# Mutating an antibody Fv against a clam hemoglobin

The target was hemoglobin-1 from *Phacoides pectinatus*.

Target sequence: MSLSAAQKDNVKSSWAKASAAWGTAGPEFFMALFDAHDDVFAKFSGLFKGAAKGTVKNTPEMAAQAQSFKGLVSNWVDNLDNAGALEGQCKTFAANHKARGISAGQLEAAFKVLAGFMKSYGGDEGAWTAVAGALMGMIRPNM

Starting Fv, numbered sequentially along each chain: VH: EVQLVESGGGLVQPGGSLRLSCAASGFTISDDLMTWVRQAPGKGLEWVSVIDVRGDTYYADSVKGRFTISRHNSKNTLFLQMNSLRAEDTAVYYCARQLYGNELDVWGQGTTVTVSS VL: DIQMTQSPSSLSASVGDRVTITCRASQSIITELNWYQQKPGKAPKLLIFAANYLDTGAPSRFSGSGSGTDFTLTISSLQPEDFATYYCQQSFIVTRLTFGQGTKLEIK

Predicted starting complex, target first:
Amino acid sequence: MSLSAAQKDNVKSSWAKASAAWGTAGPEFFMALFDAHDDVFAKFSGLFKGAAKGTVKNTPEMAAQAQSFKGLVSNWVDNLDNAGALEGQCKTFAANHKARGISAGQLEAAFKVLAGFMKSYGGDEGAWTAVAGALMGMIRPNM
Amino acid sequence: EVQLVESGGGLVQPGGSLRLSCAASGFTISDDLMTWVRQAPGKGLEWVSVIDVRGDTYYADSVKGRFTISRHNSKNTLFLQMNSLRAEDTAVYYCARQLYGNELDVWGQGTTVTVSS
Amino acid sequence: DIQMTQSPSSLSASVGDRVTITCRASQSIITELNWYQQKPGKAPKLLIFAANYLDTGAPSRFSGSGSGTDFTLTISSLQPEDFATYYCQQSFIVTRLTFGQGTKLEIK
Repeated sequence: MSLSAAQKDNVKSSWAKASAAWGTAGPEFFMALFDAHDDVFAKFSGLFKGAAKGTVKNTPEMAAQAQSFKGLVSNWVDNLDNAGALEGQCKTFAANHKARGISAGQLEAAFKVLAGFMKSYGGDEGAWTAVAGALMGMIRPNM
Repeated sequence: EVQLVESGGGLVQPGGSLRLSCAASGFTISDDLMTWVRQAPGKGLEWVSVIDVRGDTYYADSVKGRFTISRHNSKNTLFLQMNSLRAEDTAVYYCARQLYGNELDVWGQGTTVTVSS
Repeated sequence: DIQMTQSPSSLSASVGDRVTITCRASQSIITELNWYQQKPGKAPKLLIFAANYLDTGAPSRFSGSGSGTDFTLTISSLQPEDFATYYCQQSFIVTRLTFGQGTKLEIK
């Protein structure tokens, strides 16, 4: 992990702000992702039982997906100083998404959307991009 | 209406073979993970096998090497080939659809396999 | 494998009672836990997904809570149709699901 202490501090503090508001922010993040990447939305067709993109924001399925993602990112942020733990979490994450037919490129696109999204919560886009690069370094070999 | 219907269960001697089928309607079987779960008489639920969207297969240790999960996309049907059957394989076998959140939202009614001398 | 332990293994209760059933995972599964109801001779039926979200068509008297390793299913006021066996299931490892051993809820 080649993040500076300042980058780690920014990621931790901005995530604390976003996660406190994640009931609203989480669905907004997923809608931003789906609006930017139709191919990513298509991978969620089973979850949303074939519903149109314009109808999915305020559904229990979206809330559950947002909750799961919050837990996952919180674990990554809590372990920024523990490469072994991050590697284990990334292997599980990769295996689960590979089973769903989700590509490494689609995961990378989602991290890019997240890095931009976190600016509204005081996130430094460069810091979040550096975290995403480190995570993708552990994810991609397991895809 | 989403529906799963299992068939192919029956009485078989130890060491024998059976092939279970699970016919799906109301959705395309290759779009989701598809799972077999079994329940021995008077016991709880035990995960058996899953086939993923890419067609890769995964098995519980108790059946690995003996059971093979597969699907036939044009027939919209899931299969479980069971070889080298043992008494402890006696159970009701369910197929289920496994959604993105890994919940099993639709189950068949089950088919009974009895392995007995 | 992630071990799922339910408690109690059985209980007796009356119509109108509030009931809680617990499920413990051997490692953190965040909120990746589902609950199923099974009546005798029937397939299991999904009740709750992602720890606390009620499946479509499940009665509002059912609720789930918890995160990490400790989870609870609550029935606020038992109805005659709720006497069944309940299973928790971890969904954290998509290609290797595991279930709790079940909790049988019987009429008192």

All structures and mutation effects described here were predicted computationally, not measured.

## 1. VH Y to F at position 100

This mutant was predicted to bind about as well as the starting design, which remained the working design. In CDR-H3, the tyrosine lay against target F44, L47, Q65, R100 and I102 and hydrogen-bonded to H97. Phenylalanine, lacking the hydroxyl, lost the H97 bond and also the Q65 contact but kept the rest, suggesting that the hydroxyl added little.

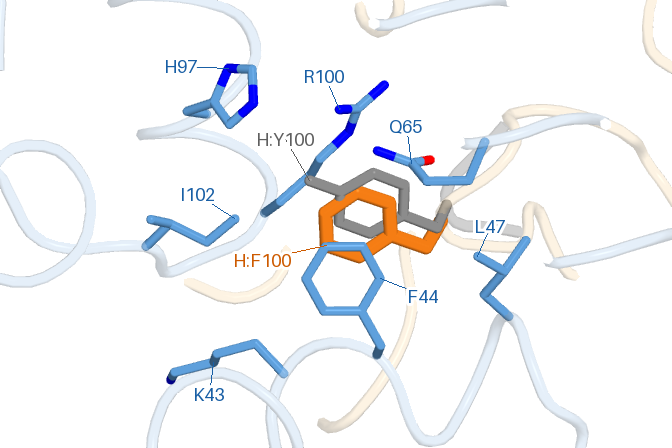
VH Y to F at position 100, with the old side chain in gray, the new one in orange and target residues, including F44, L47 and H97, in blue. Here and below, any dashes link polar atoms that lie close in one sampled model; the description keeps to bonds found in a majority of the models.

## 2. VH L to M at position 33

Following this CDR-H1 mutation, modelled binding was essentially unchanged, and leucine stayed. Leucine touched target A99 and R100, while methionine touched only A99. Another hydrophobic side chain of similar size seemed to be acceptable.

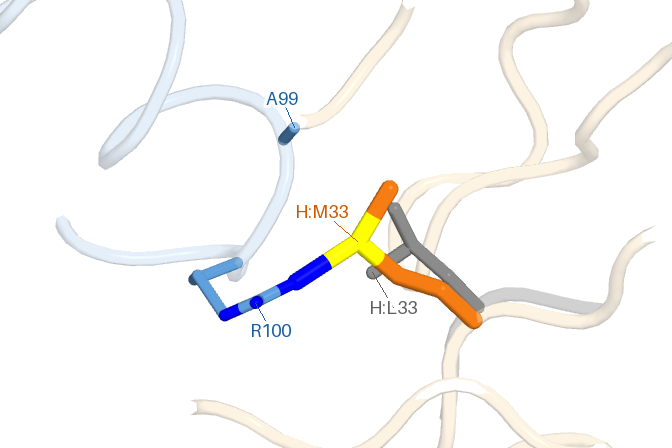
VH L to M at position 33, beside target A99 and R100.

## 3. VH D to E at position 52 and VL A to G at position 50

The computed verdict on this pair was a large loss. The longer glutamate still rested on target A99. Glycine kept the backbone hydrogen bond to target Q67 but had no methyl group to set against A64. Elsewhere, VH R54 lost contact with target K98. Neither mutation could be blamed separately, and both were dropped.

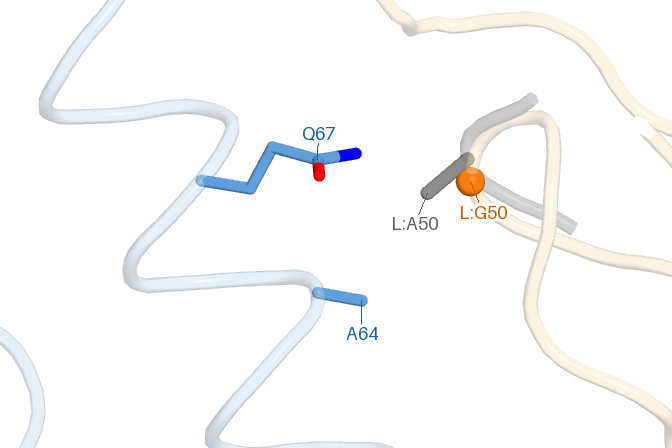
VL A to G at position 50, beside target A64 and Q67.

## 4. VH D to N at position 32 and VH Y to L at position 100

Two mutations were made, and the predicted outcome was a steep decline. VH D32 had only grazed target G46, whereas VH Y100 had sat among F44, L47 and their neighbors. Losing the aromatic ring was a plausible cause, but the mutant could not be placed reliably on the target, leaving no new contacts to examine. It was discarded.

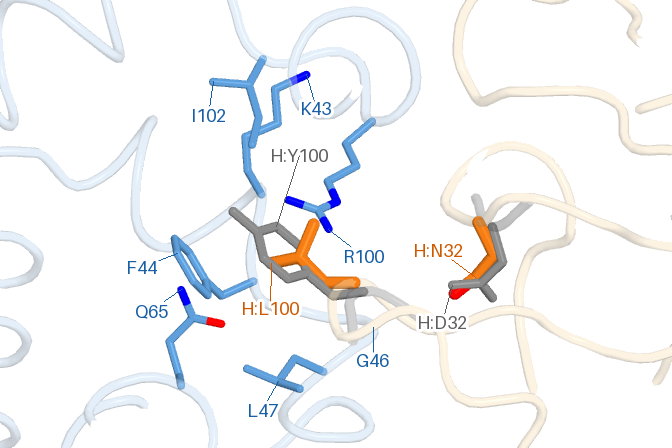
VH D to N at position 32 and Y to L at position 100, with target residues including F44, G46 and L47.

## 5. VH N to D at position 102

In this mutant, predicted recognition of the target was far better, and it became the working design. The CDR-H3 asparagine had hydrogen-bonded to target R100. Aspartate, nearly the same shape but negatively charged, formed a salt bridge with that arginine, which probably drove the gain. VL I30 also picked up a contact with target L72.

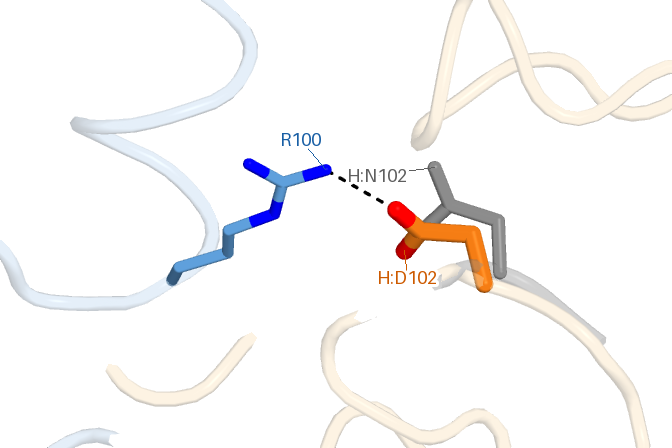
VH N to D at position 102, beside target R100.

## 6. VL I to V at position 30

This mutant behaved as a weaker binder in the prediction and was set aside. The CDR-L1 isoleucine had covered G71 and L72 on a target helix, while valine reached only G71. Glycine has no side chain to meet a partner halfway, so the shorter valine may have fitted less snugly.

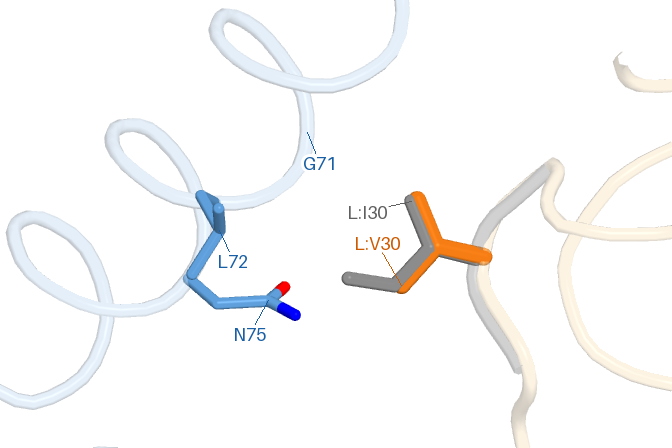
VL I to V at position 30, near target G71, L72 and N75.

## 7. VL I to L at position 30

After this mutation, the complex showed improved predicted binding, and leucine joined the working design. Like valine, it touched target G71 and lost L72, so the contacts alone did not explain the opposite outcomes. Leucine keeps isoleucine's volume but branches farther from the backbone, which may have suited the helix surface.

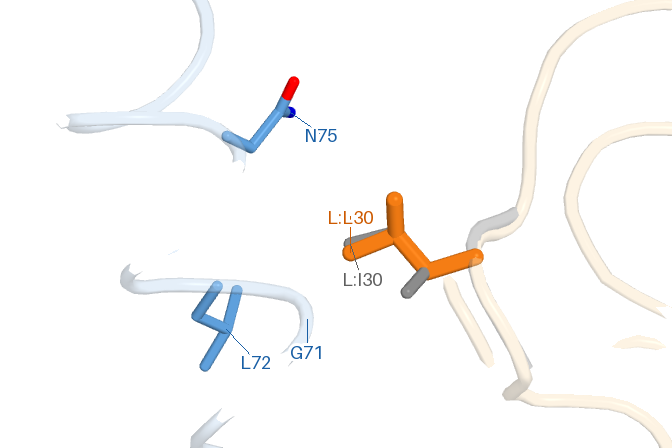
VL I to L at position 30, near target G71, L72 and N75.

## 8. VL F to Y at position 49

The modelled verdict was neutral, so phenylalanine stayed. This framework residue had leaned on target P60, E61 and A64. Tyrosine kept only A64, and neighboring VL A50 lost its own contact with that residue. The patch apparently tolerated looser packing.

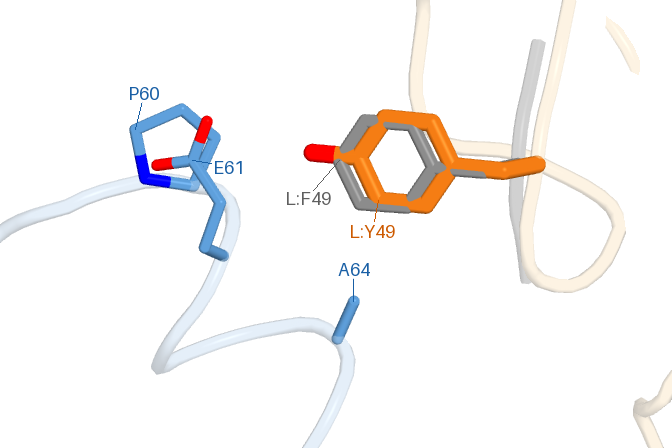
VL F to Y at position 49, beside target P60, E61 and A64.

## 9. VH D to N at position 52

This mutation removed a charge from CDR-H2, and predicted binding fell sharply. Asparagine kept aspartate's contact with target A99 and added hydrogen bonds to the backbone of K98 and A99. However, VH V53 lost its backbone-to-backbone bond with target A99 and its packing against R100, and VH L33 came off A99. The new bonds seemed a poor trade for that arrangement, and aspartate was retained.

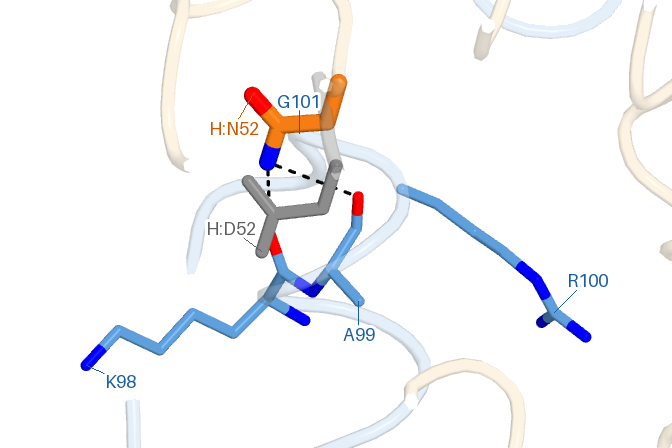
VH D to N at position 52, along target K98 to G101.

## 10. VL Y to H at position 53

In this mutant, computed recognition was intact but no better, and the working design stood. The CDR-L2 tyrosine had lain across target A63, A64 and Q67. Histidine still covered both alanines and met Q67 with a hydrogen bond instead, apparently an even exchange.

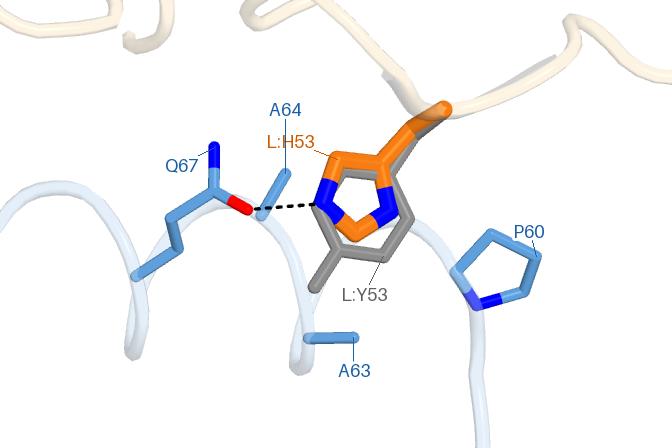
VL Y to H at position 53, near target A63, A64 and Q67.

## 11. VH L to N at position 99 and VL F to T at position 92

The double mutant was modelled as a poorer binder and was not kept. At VH position 99, leucine's contact with target G46 gave way to asparagine's with L47. In VL, threonine preserved the backbone hydrogen bond to target N96 but lost the ring's contact with target T92. Both mutations removed hydrophobic surface, and either could have been responsible.

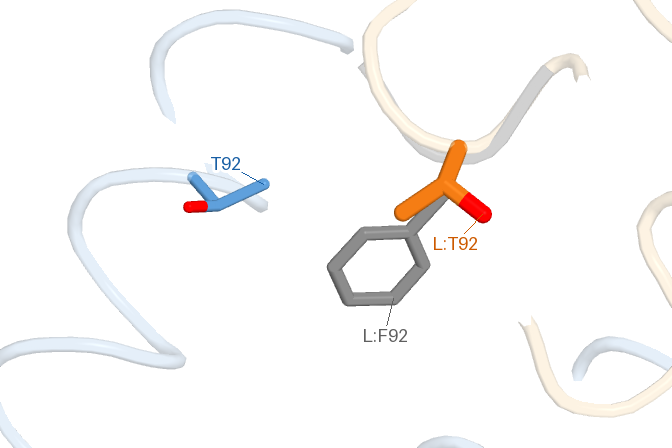
VL F to T at position 92, beside the target's T92.

## 12. VL L to F at position 30 and VL T to S at position 31

Following these mutations, predicted binding was severely impaired, and both were rejected. Phenylalanine sat against target N75 instead of G71, while serine preserved threonine's hydrogen bond and packing with Q67. That hinted that the ring was too bulky for the spot over G71, although neither mutation was tested alone.

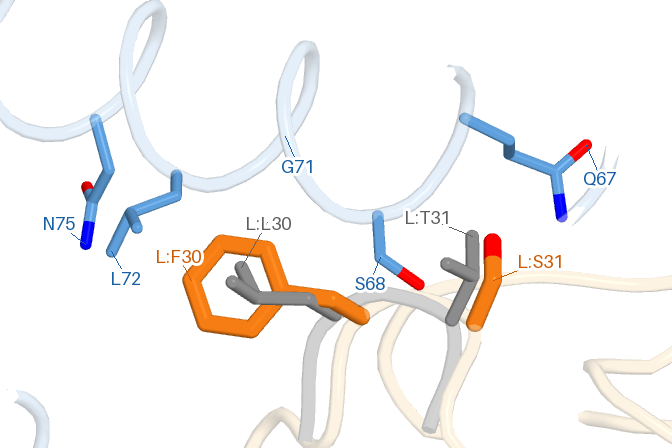
VL L to F at position 30 and T to S at position 31, with target residues including Q67, G71 and N75.

## 13. VH L to R at position 33

The predicted verdict was a heavy loss, and leucine remained. Arginine gave up the packing against target A99 and R100 and put a positive charge beside R100. Hydrogen bonds from VH V53 to target A99 and from VH Y100 to target H97 also disappeared. Charge repulsion probably unsettled the neighborhood.

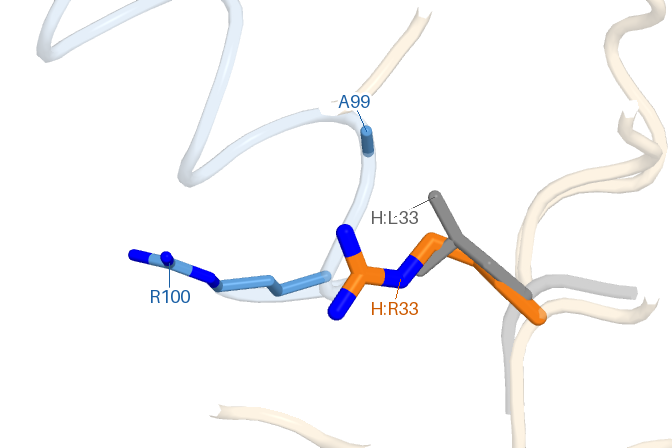
VH L to R at position 33, beside target A99 and R100.

## 14. VH L to Y at position 33 and VH D to R at position 105

These mutations went in together, and the computed outcome was a large decline. Tyrosine kept leucine's contacts and added hydrogen bonds to the target backbone at N96, A99 and R100. Where aspartate had just brushed target K49, arginine brought a like charge close, though it also made a salt bridge with E61. VH Y100 lost its contacts with target H97 and I102. Repulsion or the altered fit could have outweighed the new bonds, and neither mutation was kept.

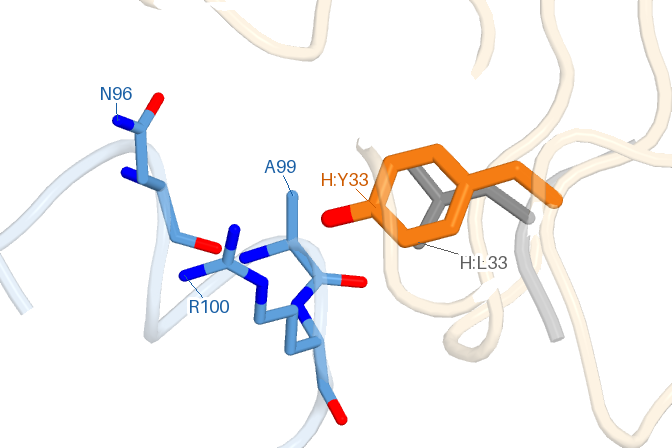
VH L to Y at position 33, beside target N96, A99 and R100.

## 15. VH L to F at position 33 and VL Y to F at position 53

In this double mutant, modelled recognition was better, and it became the working design. Each phenylalanine kept its predecessor's target partners: A99 and R100 for VH F33, and A63, A64 and Q67 for VL F53. Elsewhere, VH L99 gained contacts with target L47 and K49, although VH R97 came near the like-charged K49 and VH Y100 lost target Q65 and H97. Better packing may have helped, but the contacts gave no clear explanation, and neither mutation could be credited alone.

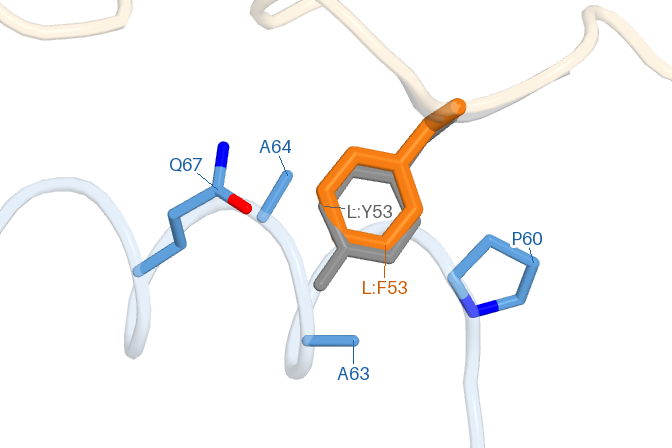
VL Y to F at position 53, near target A63, A64 and Q67.

## 16. VH D to M at position 52 and VL N to H at position 52

This mutant was predicted to be a much weaker binder and was dropped. Methionine still touched target A99, but VH V53 lost its hold on A99 and R100, as in mutant 9. In VL, histidine only skimmed target Q67, where asparagine had made a hydrogen bond. Either disruption might have mattered.

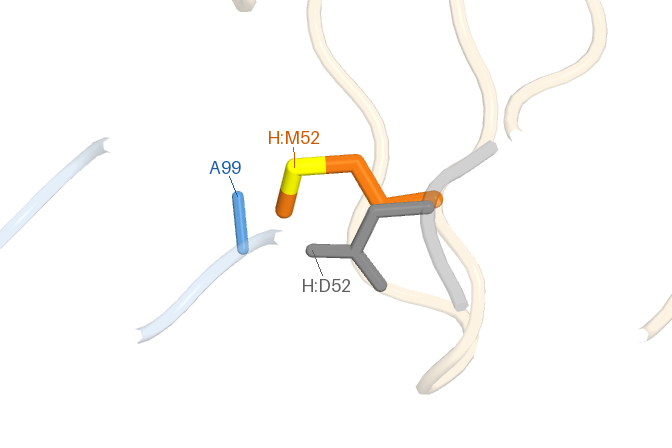
VH D to M at position 52, beside target A99.

## 17. VH F to S at position 33

After this mutation, the modelled complex showed impaired binding, so phenylalanine stayed. The ring had rested against target A99 and R100, whereas small, polar serine scarcely reached A99. VH L99 also lost its contacts with target L47 and K49. Position 33 appeared to need hydrophobic bulk.

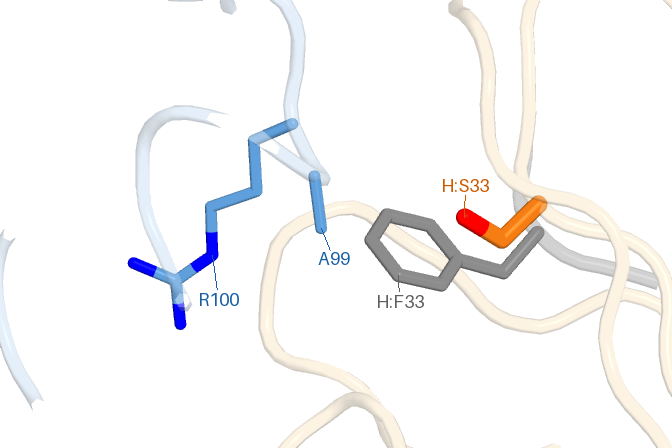
VH F to S at position 33, beside target A99 and R100.

## What the predictions favor

The best design was mutant 15, predicted to bind far better than the start, with a confidently modelled interface. In VH it carried L to F at position 33 and N to D at position 102. In VL it carried I to L at position 30 and Y to F at position 53.

Final Fv: VH: EVQLVESGGGLVQPGGSLRLSCAASGFTISDDFMTWVRQAPGKGLEWVSVIDVRGDTYYADSVKGRFTISRHNSKNTLFLQMNSLRAEDTAVYYCARQLYGDELDVWGQGTTVTVSS VL: DIQMTQSPSSLSASVGDRVTITCRASQSILTELNWYQQKPGKAPKLLIFAANFLDTGAPSRFSGSGSGTDFTLTISSLQPEDFATYYCQQSFIVTRLTFGQGTKLEIK

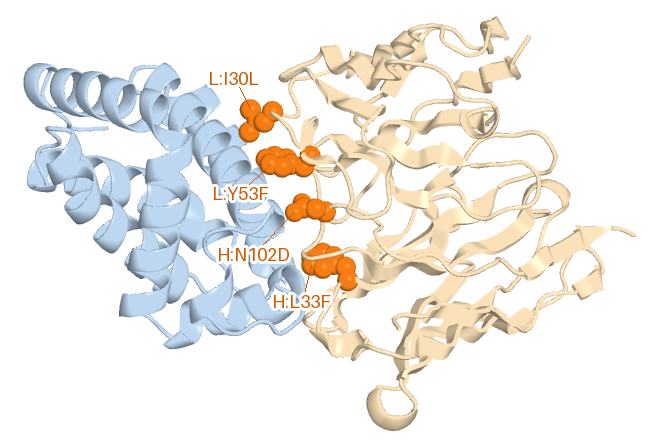
The final complex, with the target in pale blue, the binder in pale orange and the side chains that differ from the start as orange spheres.

The clearest preferences surrounded target A99 and R100. The predictions favored aspartate at VH 102 to pair with the arginine, and a sizeable hydrophobic residue at VH 33, such as phenylalanine or leucine. They also favored aspartate at VH 52, possibly because it supported the backbone bond from VH V53 to target A99. Against target F44 and L47, either tyrosine or phenylalanine served at VH 100.

Along the target helix from P60 to L72, the predictions favored leucine at VL 30 over isoleucine, and isoleucine over valine. VL 49 and 53 tolerated the other aromatic rings tried. The best design also kept VL T31 and N52, small polar residues that hydrogen-bonded to target Q67.

The mutations to avoid, by these predictions, were arginine or serine at VH 33 and replacement of VH D52, even by asparagine. Paired mutants gave less certain warnings against a bulky ring at VL 30, arginine at VH 105, loss of the ring at VH 100, and polar replacements for VH L99 and VL F92.